Editing a nanobody against a helix-turn-helix protein

The target was a helix-turn-helix DNA binding domain protein from unclassified Caudoviricetes.

Target sequence: MTCYTSRVYNRAMTRDPDRLEHYALLMEPLLPLAKKAYGSRDTISPQHDASREYTRLLCEFKDGGGSLLDLAKRLDVQYAGMMRRINNAKVPPSSHRPRKKFPEAVYDAAVKDIAQAKERTTYEYHLTLYKHYEAGLSMSKIAKKMGLSSANPLYYGINRIKKSK

Starting nanobody, numbered sequentially along the chain: QVQLQESGGGLVQPGGSLRLSCAASGDISNVKATGWYRQAPGHQRELVAVKQENGFIAYTESVKGRFTISRDNARKMVYLQMNSLKPEDTAVYYCNAVIEHLDGGRIYHESYWGQGTQVTVSS

Co-folded model of the target and the binder:
């Protein structure tokens, strides 16, 4: 799921009231459930299922050039809350990756590799995060071994590399 | 131009089952979503189940595992299978559809509702 695209859409489509109504009609039924999706976005529940689909539709609308302010007015929700959903959607959830079991030594080597790259350049740091992410290592476990309180900073770097491809 | 008509409601004992049907007529060639809602006396109408064109399905928590939404495109029908019914499920049930229309090159979307069917669960 992404709220960004590498292609620029035709700006004449960004203010289409029929496109706005399409998304509003699909999103509106999900809203009461999505508002109750507390805690981790990886949780399996009806509320979190609805929240993920609501956010997918929101990102698709935005990526197609739609006005978030107009959509917020149509759905009677706060624009700031809508922006928080979009910003949170830029961080990949840990549960979207297949979980492989790796020995602790593999994680220790990865943490060492990441630390060395971080001392060189920001680009090398992010590229090294991406390498281990693609290999299937848990970013949550790497973050814990690095002394971070969450994997969010690691996913920020990973997403920077994904966008540059 | 679109009409939805629910049927299959009635009186049933707790633990029983009902299957609600929603017949659609008119311009229904491009249905983007279908859903079931319910309204009990003194309560606001609430989502029960929604099925989107892309295959996404959501249920409200109180019915998950007991209710199943399905669609028969050939018969232009939407169904709600209700199992293990409880007194708390007593309500008027409404069918809903979001339909994409093409009119003179313009694409637009509308939401349509049926008139409702009563479901009563009591011993």
């Amino acid at each position: 799921m992404t709220c960004y695209t590498s292609r620029v859409y035709n700006r004449a489509m960004t203010r289409d009231p029929d496109r706005l109504e399409h998304y509003a009609l699909l999103m509106e039924p999900l809203l009461p459930l999505a508002k109750k999706a507390y805690g981790s976005r990886d949780t399996i529940s009806p509320q979190h299922d609805a929240s993920r689909e609501y956010t997918r539709l929101l990102c698709e609308f935005k990526d197609g050039g739609g006005s978030l302010l107009d959509l917020a007015k149509r759905l009677d929700v706060q624009y700031a809350g809508m922006m928080r959903r979009i910003n949170n959607a830029k961080v990949p959830p840990s549960s979207h990756r297949p979980r492989k079991k790796f020995p602790e030594a593999v994680y220790d080597a990865a943490v060492k590799d990441i630390a060395q790259a971080k001392e060189r350049t920001t680009y090398e740091y992010h590229l090294t995060l991406y390498k281990h992410y693609e290999a299937g290592l848990s970013m949550s476990k790497i973050a814990k071994k690095m002394g971070l309180s969450s994997a969010n900073p690691l996913y920020y770097g990973i997403n920077r590399i994904k966008k540059s491809k | 131009q679109v009409q939805l008509q629910e049927s299959g409601g009635g009186l049933v004992q707790p633990g029983g089952s009902l299957r609600l049907s929603c017949a659609a007529s008119g311009d229904i060639s491009n249905v983007k979503a279908t859903g079931w809602y319910r309204q009990a006396p003194g309560h606001q109408r609430e989502l029960v189940a929604v099925k989107q064109e892309n295959g996404f399905i959501a249920y409200t928590e109180s019915v998950k595992g007991r209710f199943t939404i399905s669609r028969d495109n050939a018969r232009k029908m939407v169904y709600l299978q209700m199992n293990s019914l409880k007194p708390e499920d007593t309500a008027v049930y409404y069918c809903n559809a979001v339909i994409e229309h093409l009119d003179g090159g313009r694409i637009y979307h509308e939401s349509y509702w049926g008139q409702g069917t009563q479901v009563t669960v009591s011993s």

Every structure and every effect on binding described here was computed, not measured.

The first trial changed the binder's Lys32 to Glu, in CDR1, and was expected to reduce affinity sharply. Lysine had rested against the target's His22, whereas glutamate only grazed His22 and Leu26. A shorter side chain of opposite charge may suit this spot poorly. The starting nanobody remained the template, the design on which edits were made.

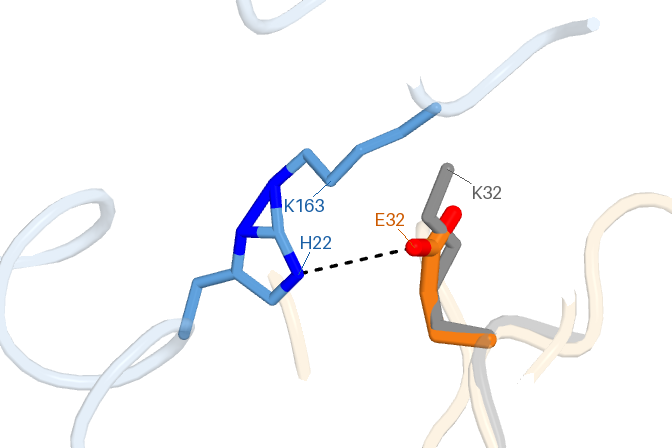
Lys32 to Glu, with the old binder laid onto the new pose, the old side chain gray, the new one orange, and target His22 and Lys163 blue. The close-ups each come from a single predicted structure, whose polar contacts are dashed; some don't hold up in repeat predictions, and the text doesn't count them.

The second trial paired Gln52 to Leu with Ala58 to Val, both in CDR2. By the score, the result was far inferior. Gln52 had brushed the target's Leu26, Leu30, Glu53 and Leu57, while Ala58 had no steady partner. The variant could not be placed reliably on the target, so its contacts offered no explanation, and neither edit could be singled out.

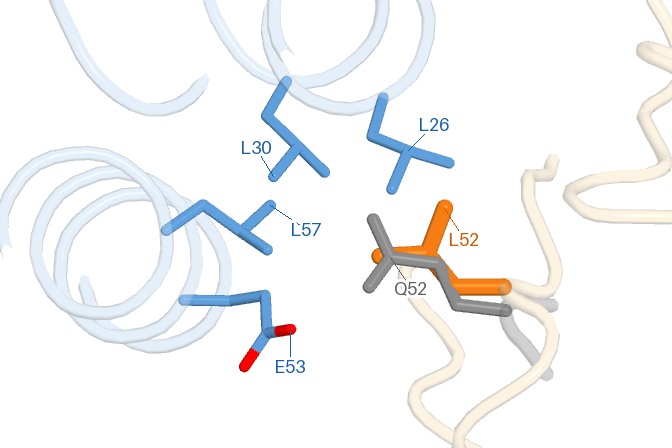
Gln52 to Leu, shown with target Leu26, Leu30, Glu53 and Leu57.

The third trial combined Gln52 to Leu with Leu102 to Arg, in CDR3, and was expected to enhance affinity. Leucine packed against the target's Glu53, which glutamine had only skimmed, and the binder's Val50 gained contact with target Pro29. Position 102 had no lasting contact before or after. A nonpolar side chain may fit better along the carbon stem of Glu53, although Arg102 could also have contributed. Both edits entered the template.

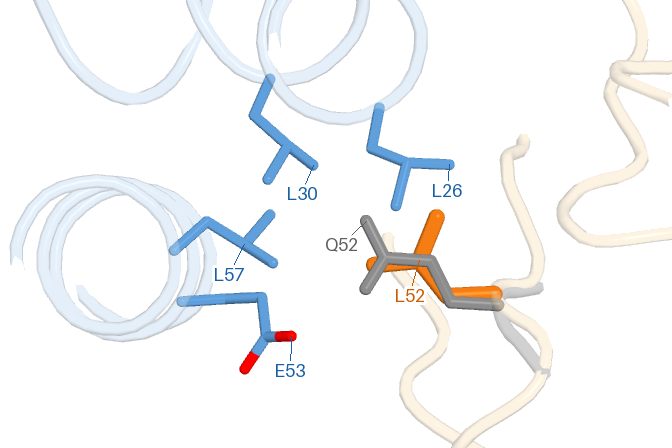
Gln52 to Leu among target residues Leu26, Leu30, Glu53 and Leu57.

Next came Tyr59 to Asn in CDR2, with Val98 to Phe and Ser111 to Thr in CDR3. This trial scored far below the template. Val98 and Ser111 had both lain against the target's Leu25, and Tyr59 had lightly touched its Leu33 and Pro46. No dependable pose emerged. Larger side chains may have crowded Leu25, but losing the tyrosine could also have mattered.

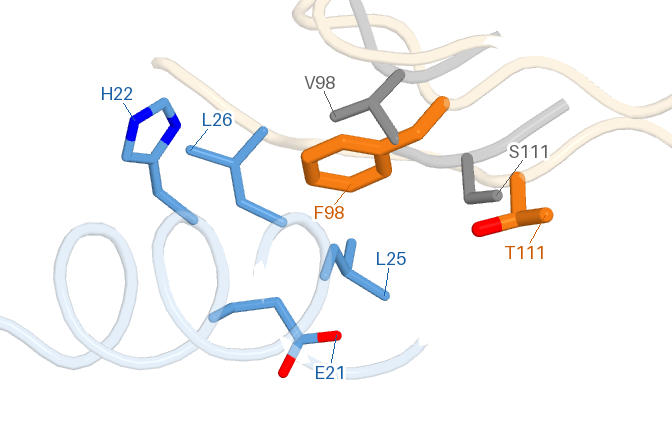
Val98 to Phe and Ser111 to Thr, with target Glu21, His22, Leu25 and Leu26.

The fifth trial, Ala58 to Met with Ser111 to Met, was expected to reduce affinity greatly. In the template, Ala58 just reached the target's Leu33 and Ser111 sat against its Leu25. Methionine is chemically a good match for leucine, but may have been too long for either space. The variant's position was too uncertain to tell.

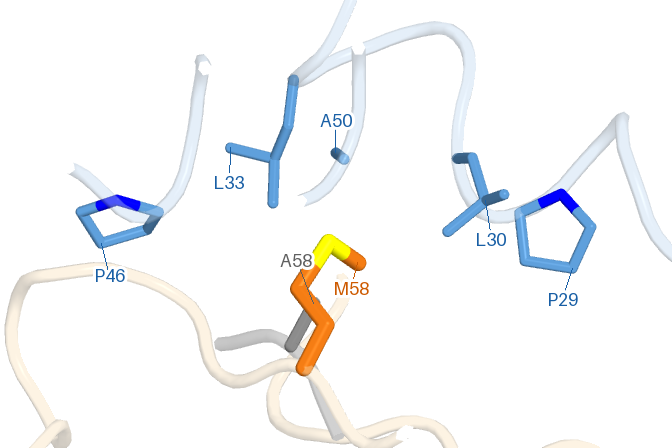
Ala58 to Met, with target Pro29, Leu30, Leu33, Pro46 and Ala50.

The sixth trial changed Val50 to Leu, in CDR2, and Ser111 to Asp, giving a design much inferior by the score. The original residues had met the target's Pro29 and Leu25, respectively, and their replacements could not be located with confidence. Extra bulk at the proline or a charge beside the nonpolar leucine could each have been costly.

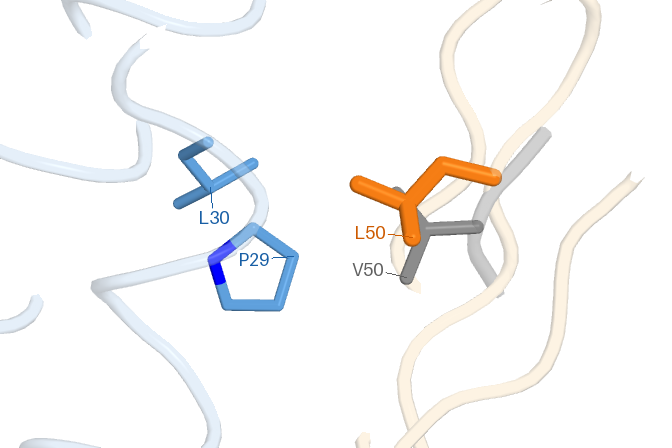
Val50 to Leu beside target Pro29 and Leu30.

The seventh trial brought Ser29 to Phe in CDR1, with Gly105 to Ser and His109 to Tyr in CDR3. The combination was superior by the score. His109 had packed against and hydrogen bonded to the target's His22. Tyrosine gave up that bond but lay against both His22 and Asp18, while positions 29 and 105 remained without steady contacts. The larger ring's reach was a plausible cause, though it was never tested alone. All three edits were carried forward.

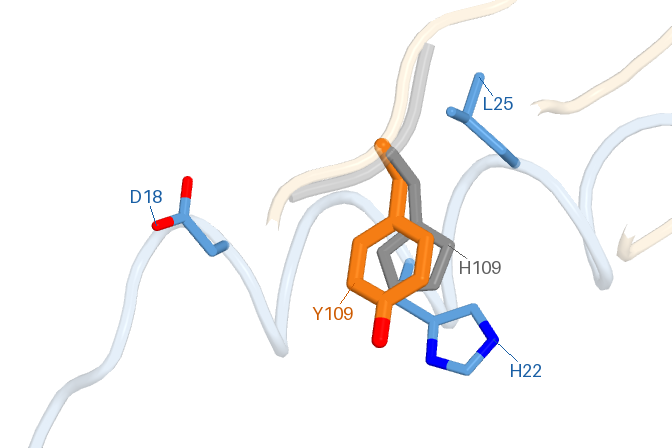
His109 to Tyr, with target Asp18, His22 and Leu25.

In the eighth trial, the single edit Lys32 to Leu was expected to reduce affinity substantially. Leucine still packed against the target's His22, and the binder's Glu61 even gained contact with target Pro46, so the contacts did not explain the loss. Together with the glutamate result, this suggested that lysine's positive charge or long reach mattered beyond simply touching His22.

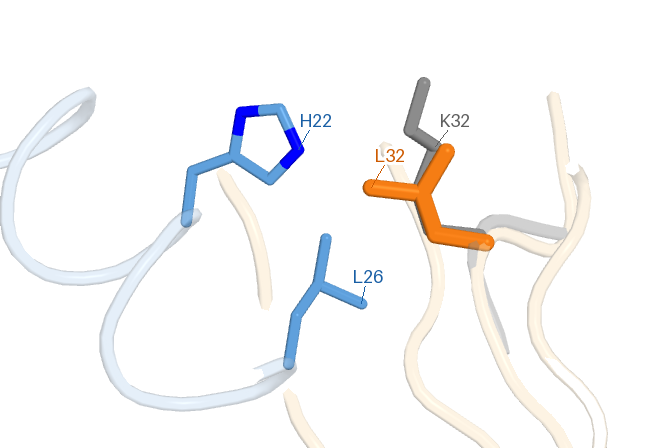
Lys32 to Leu, with target His22 and Leu26.

The ninth trial joined Phe56 to Thr, in CDR2, with Tyr108 to Phe and Tyr109 to Glu, in CDR3. It came out far inferior by the score. Phe56 had covered the target's Leu30, Asp49 and Glu53, both tyrosines had leaned on its Asp18, and Tyr109 had also met His22. The prediction found no convincing arrangement for the variant. Removing the ring at 56 and placing a negative charge near Asp18 were both possible causes.

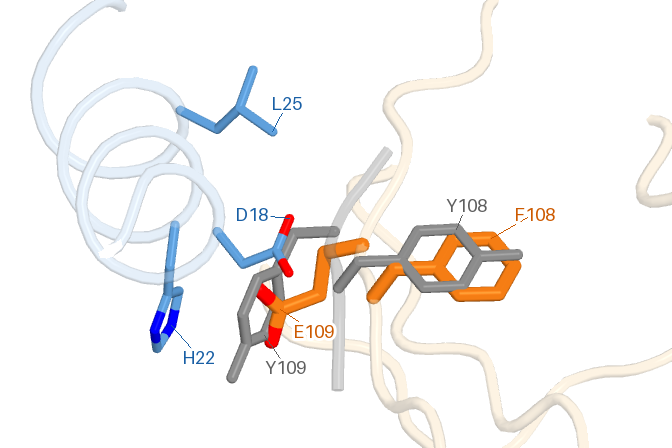
Tyr109 to Glu and Tyr108 to Phe, laid onto the earlier design's pose, with target Asp18, His22 and Leu25.

The tenth trial changed only Phe56 to Leu, and a large reduction in affinity was expected. Leucine kept the target's Asp49 and Glu53 but lost Leu30. Farther away, the binder's Lys32 lost its packing against target His22, as did Tyr109 against target Asp18. The phenyl ring therefore seemed to help seat the whole nanobody.

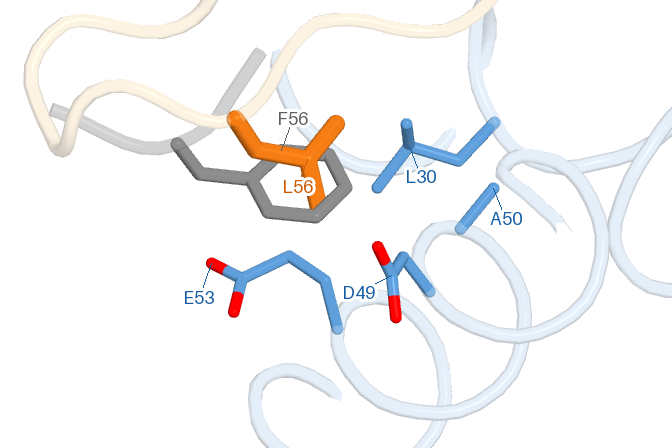
Phe56 to Leu, with target Leu30, Asp49, Ala50 and Glu53.

The eleventh trial, Phe56 to Trp, was markedly inferior to the template by the score. Where phenylalanine had fitted against the target's Leu30, Asp49 and Glu53, tryptophan yielded no trustworthy complex. Being aromatic was apparently insufficient, and the double ring may have been too large.

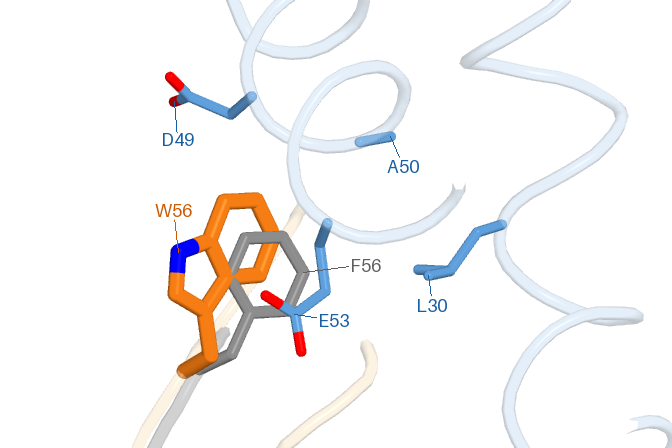
Phe56 to Trp, shown with target Leu30, Asp49, Ala50 and Glu53.

The twelfth trial combined Ala33 to Ser, in CDR1, with Phe56 to His. These edits were expected to reduce affinity steeply. Ala33 had made only glancing contact with the target's Leu26, and the variant's placement was unresolved. Histidine, smaller and more polar than phenylalanine, may have been a poor partner for target Leu30, though the serine's share could not be separated.

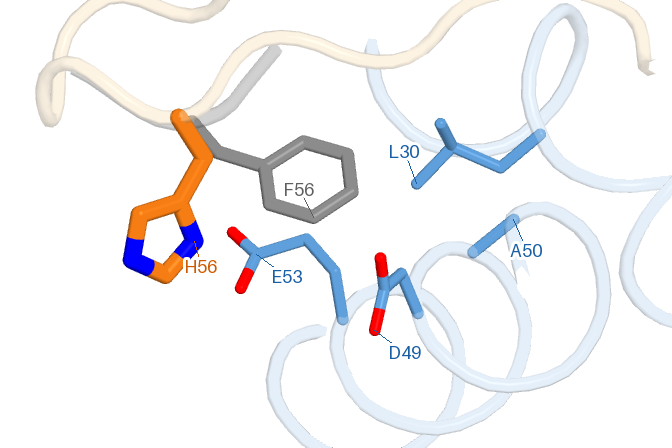
Phe56 to His, laid onto the earlier design's pose, with target Leu30, Asp49, Ala50 and Glu53.

In the thirteenth trial, Ala58 to Val on its own was expected to enhance affinity, and it joined the template. Alanine had merely brushed the target's Leu30 and Leu33. Valine packed against Leu33 and Pro46, and the binder's framework residue Glu61 also settled against that proline. A compact nonpolar branch probably filled spare room. The same edit had scored poorly alongside Leu52 in the second trial, before positions 29, 102, 105 and 109 had changed, so its value appeared to depend on the surrounding sequence.

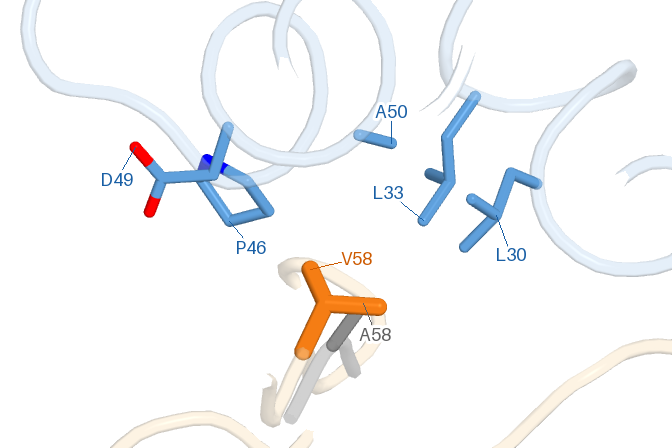
Ala58 to Val, with target Leu30, Leu33, Pro46, Asp49 and Ala50.

The fourteenth trial changed Arg106 to Thr and Tyr109 to Ile, both in CDR3, and was far inferior by the score. Arg106 had formed a salt bridge with the target's Asp18, whereas threonine found no stable partner. Ile109 lay against target Glu21, His22 and Leu25 but not Asp18, which the binder's Tyr108 also lost. A new salt bridge between binder Lys64 and target Asp49 did not compensate, suggesting that the loop's hold on Asp18 was important.

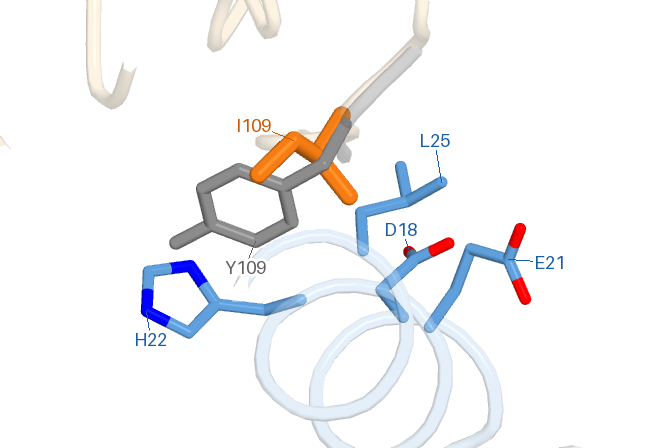
Tyr109 to Ile, with target Asp18, Glu21, His22 and Leu25.

The fifteenth trial introduced Leu52 to Tyr, Tyr108 to Asn and Tyr109 to Asn, which together were expected to reduce affinity severely. Leu52 had rested on the target's Glu53, and the tyrosines between them had covered its Asp18 and His22. No reliable pose was obtained. The small asparagines may have removed useful surface, or tyrosine may have overfilled position 52.

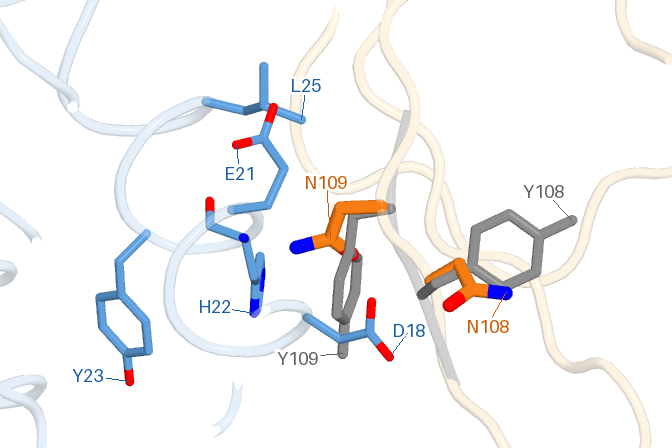
Tyr109 to Asn and Tyr108 to Asn, laid onto the earlier design's pose, with target Asp18, Glu21, His22, Tyr23 and Leu25.

The best design overall was thus the template from the thirteenth trial, far superior to the start by the score and with a confidently predicted interface. It carried Ser29 to Phe, Gln52 to Leu, Ala58 to Val, Leu102 to Arg, Gly105 to Ser and His109 to Tyr.

Final sequence: QVQLQESGGGLVQPGGSLRLSCAASGDIFNVKATGWYRQAPGHQRELVAVKLENGFIVYTESVKGRFTISRDNARKMVYLQMNSLKPEDTAVYYCNAVIEHRDGSRIYYESYWGQGTQVTVSS

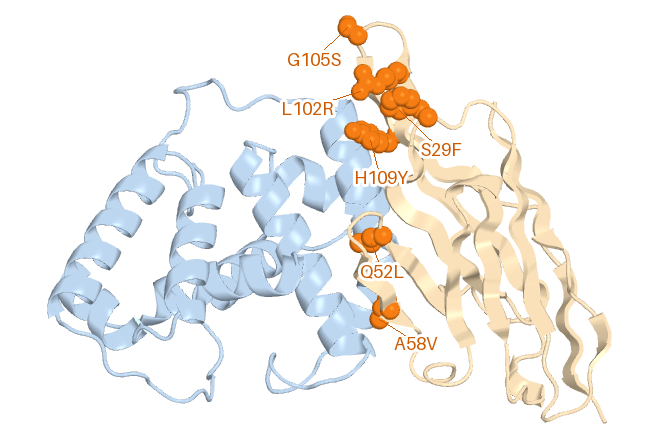
The final complex, with the target pale blue, the binder pale orange and the side chains that differ from the start as orange spheres.

What, then, did this target want from a binder? Around its Asp18 and His22, the predictions favored positive and aromatic side chains: Arg106 for the salt bridge, tyrosines at 108 and 109, and Lys32 against the histidine. Beside the target's Leu25, they favored keeping the small Val98 and Ser111.

In CDR2, they favored nonpolar side chains of well-matched size, with Leu52 on target Glu53, Phe56 across Asp49 and Glu53, and, in this sequence background, Val58 on Leu33 and Pro46. The binder's Asn54 added a hydrogen bond to Glu53, and its framework residues Glu61 and Lys64 rested against Pro46. Phe29, Arg102 and Ser105 came along without a demonstrated role.

The predictions argued most directly against replacing Lys32 or Phe56, where single edits were enough to cause large losses. Less directly, because those edits came in groups, they argued against loosening the hold on target Asp18, putting negative charge near Asp18 or Leu25, and crowding Leu25 with larger side chains.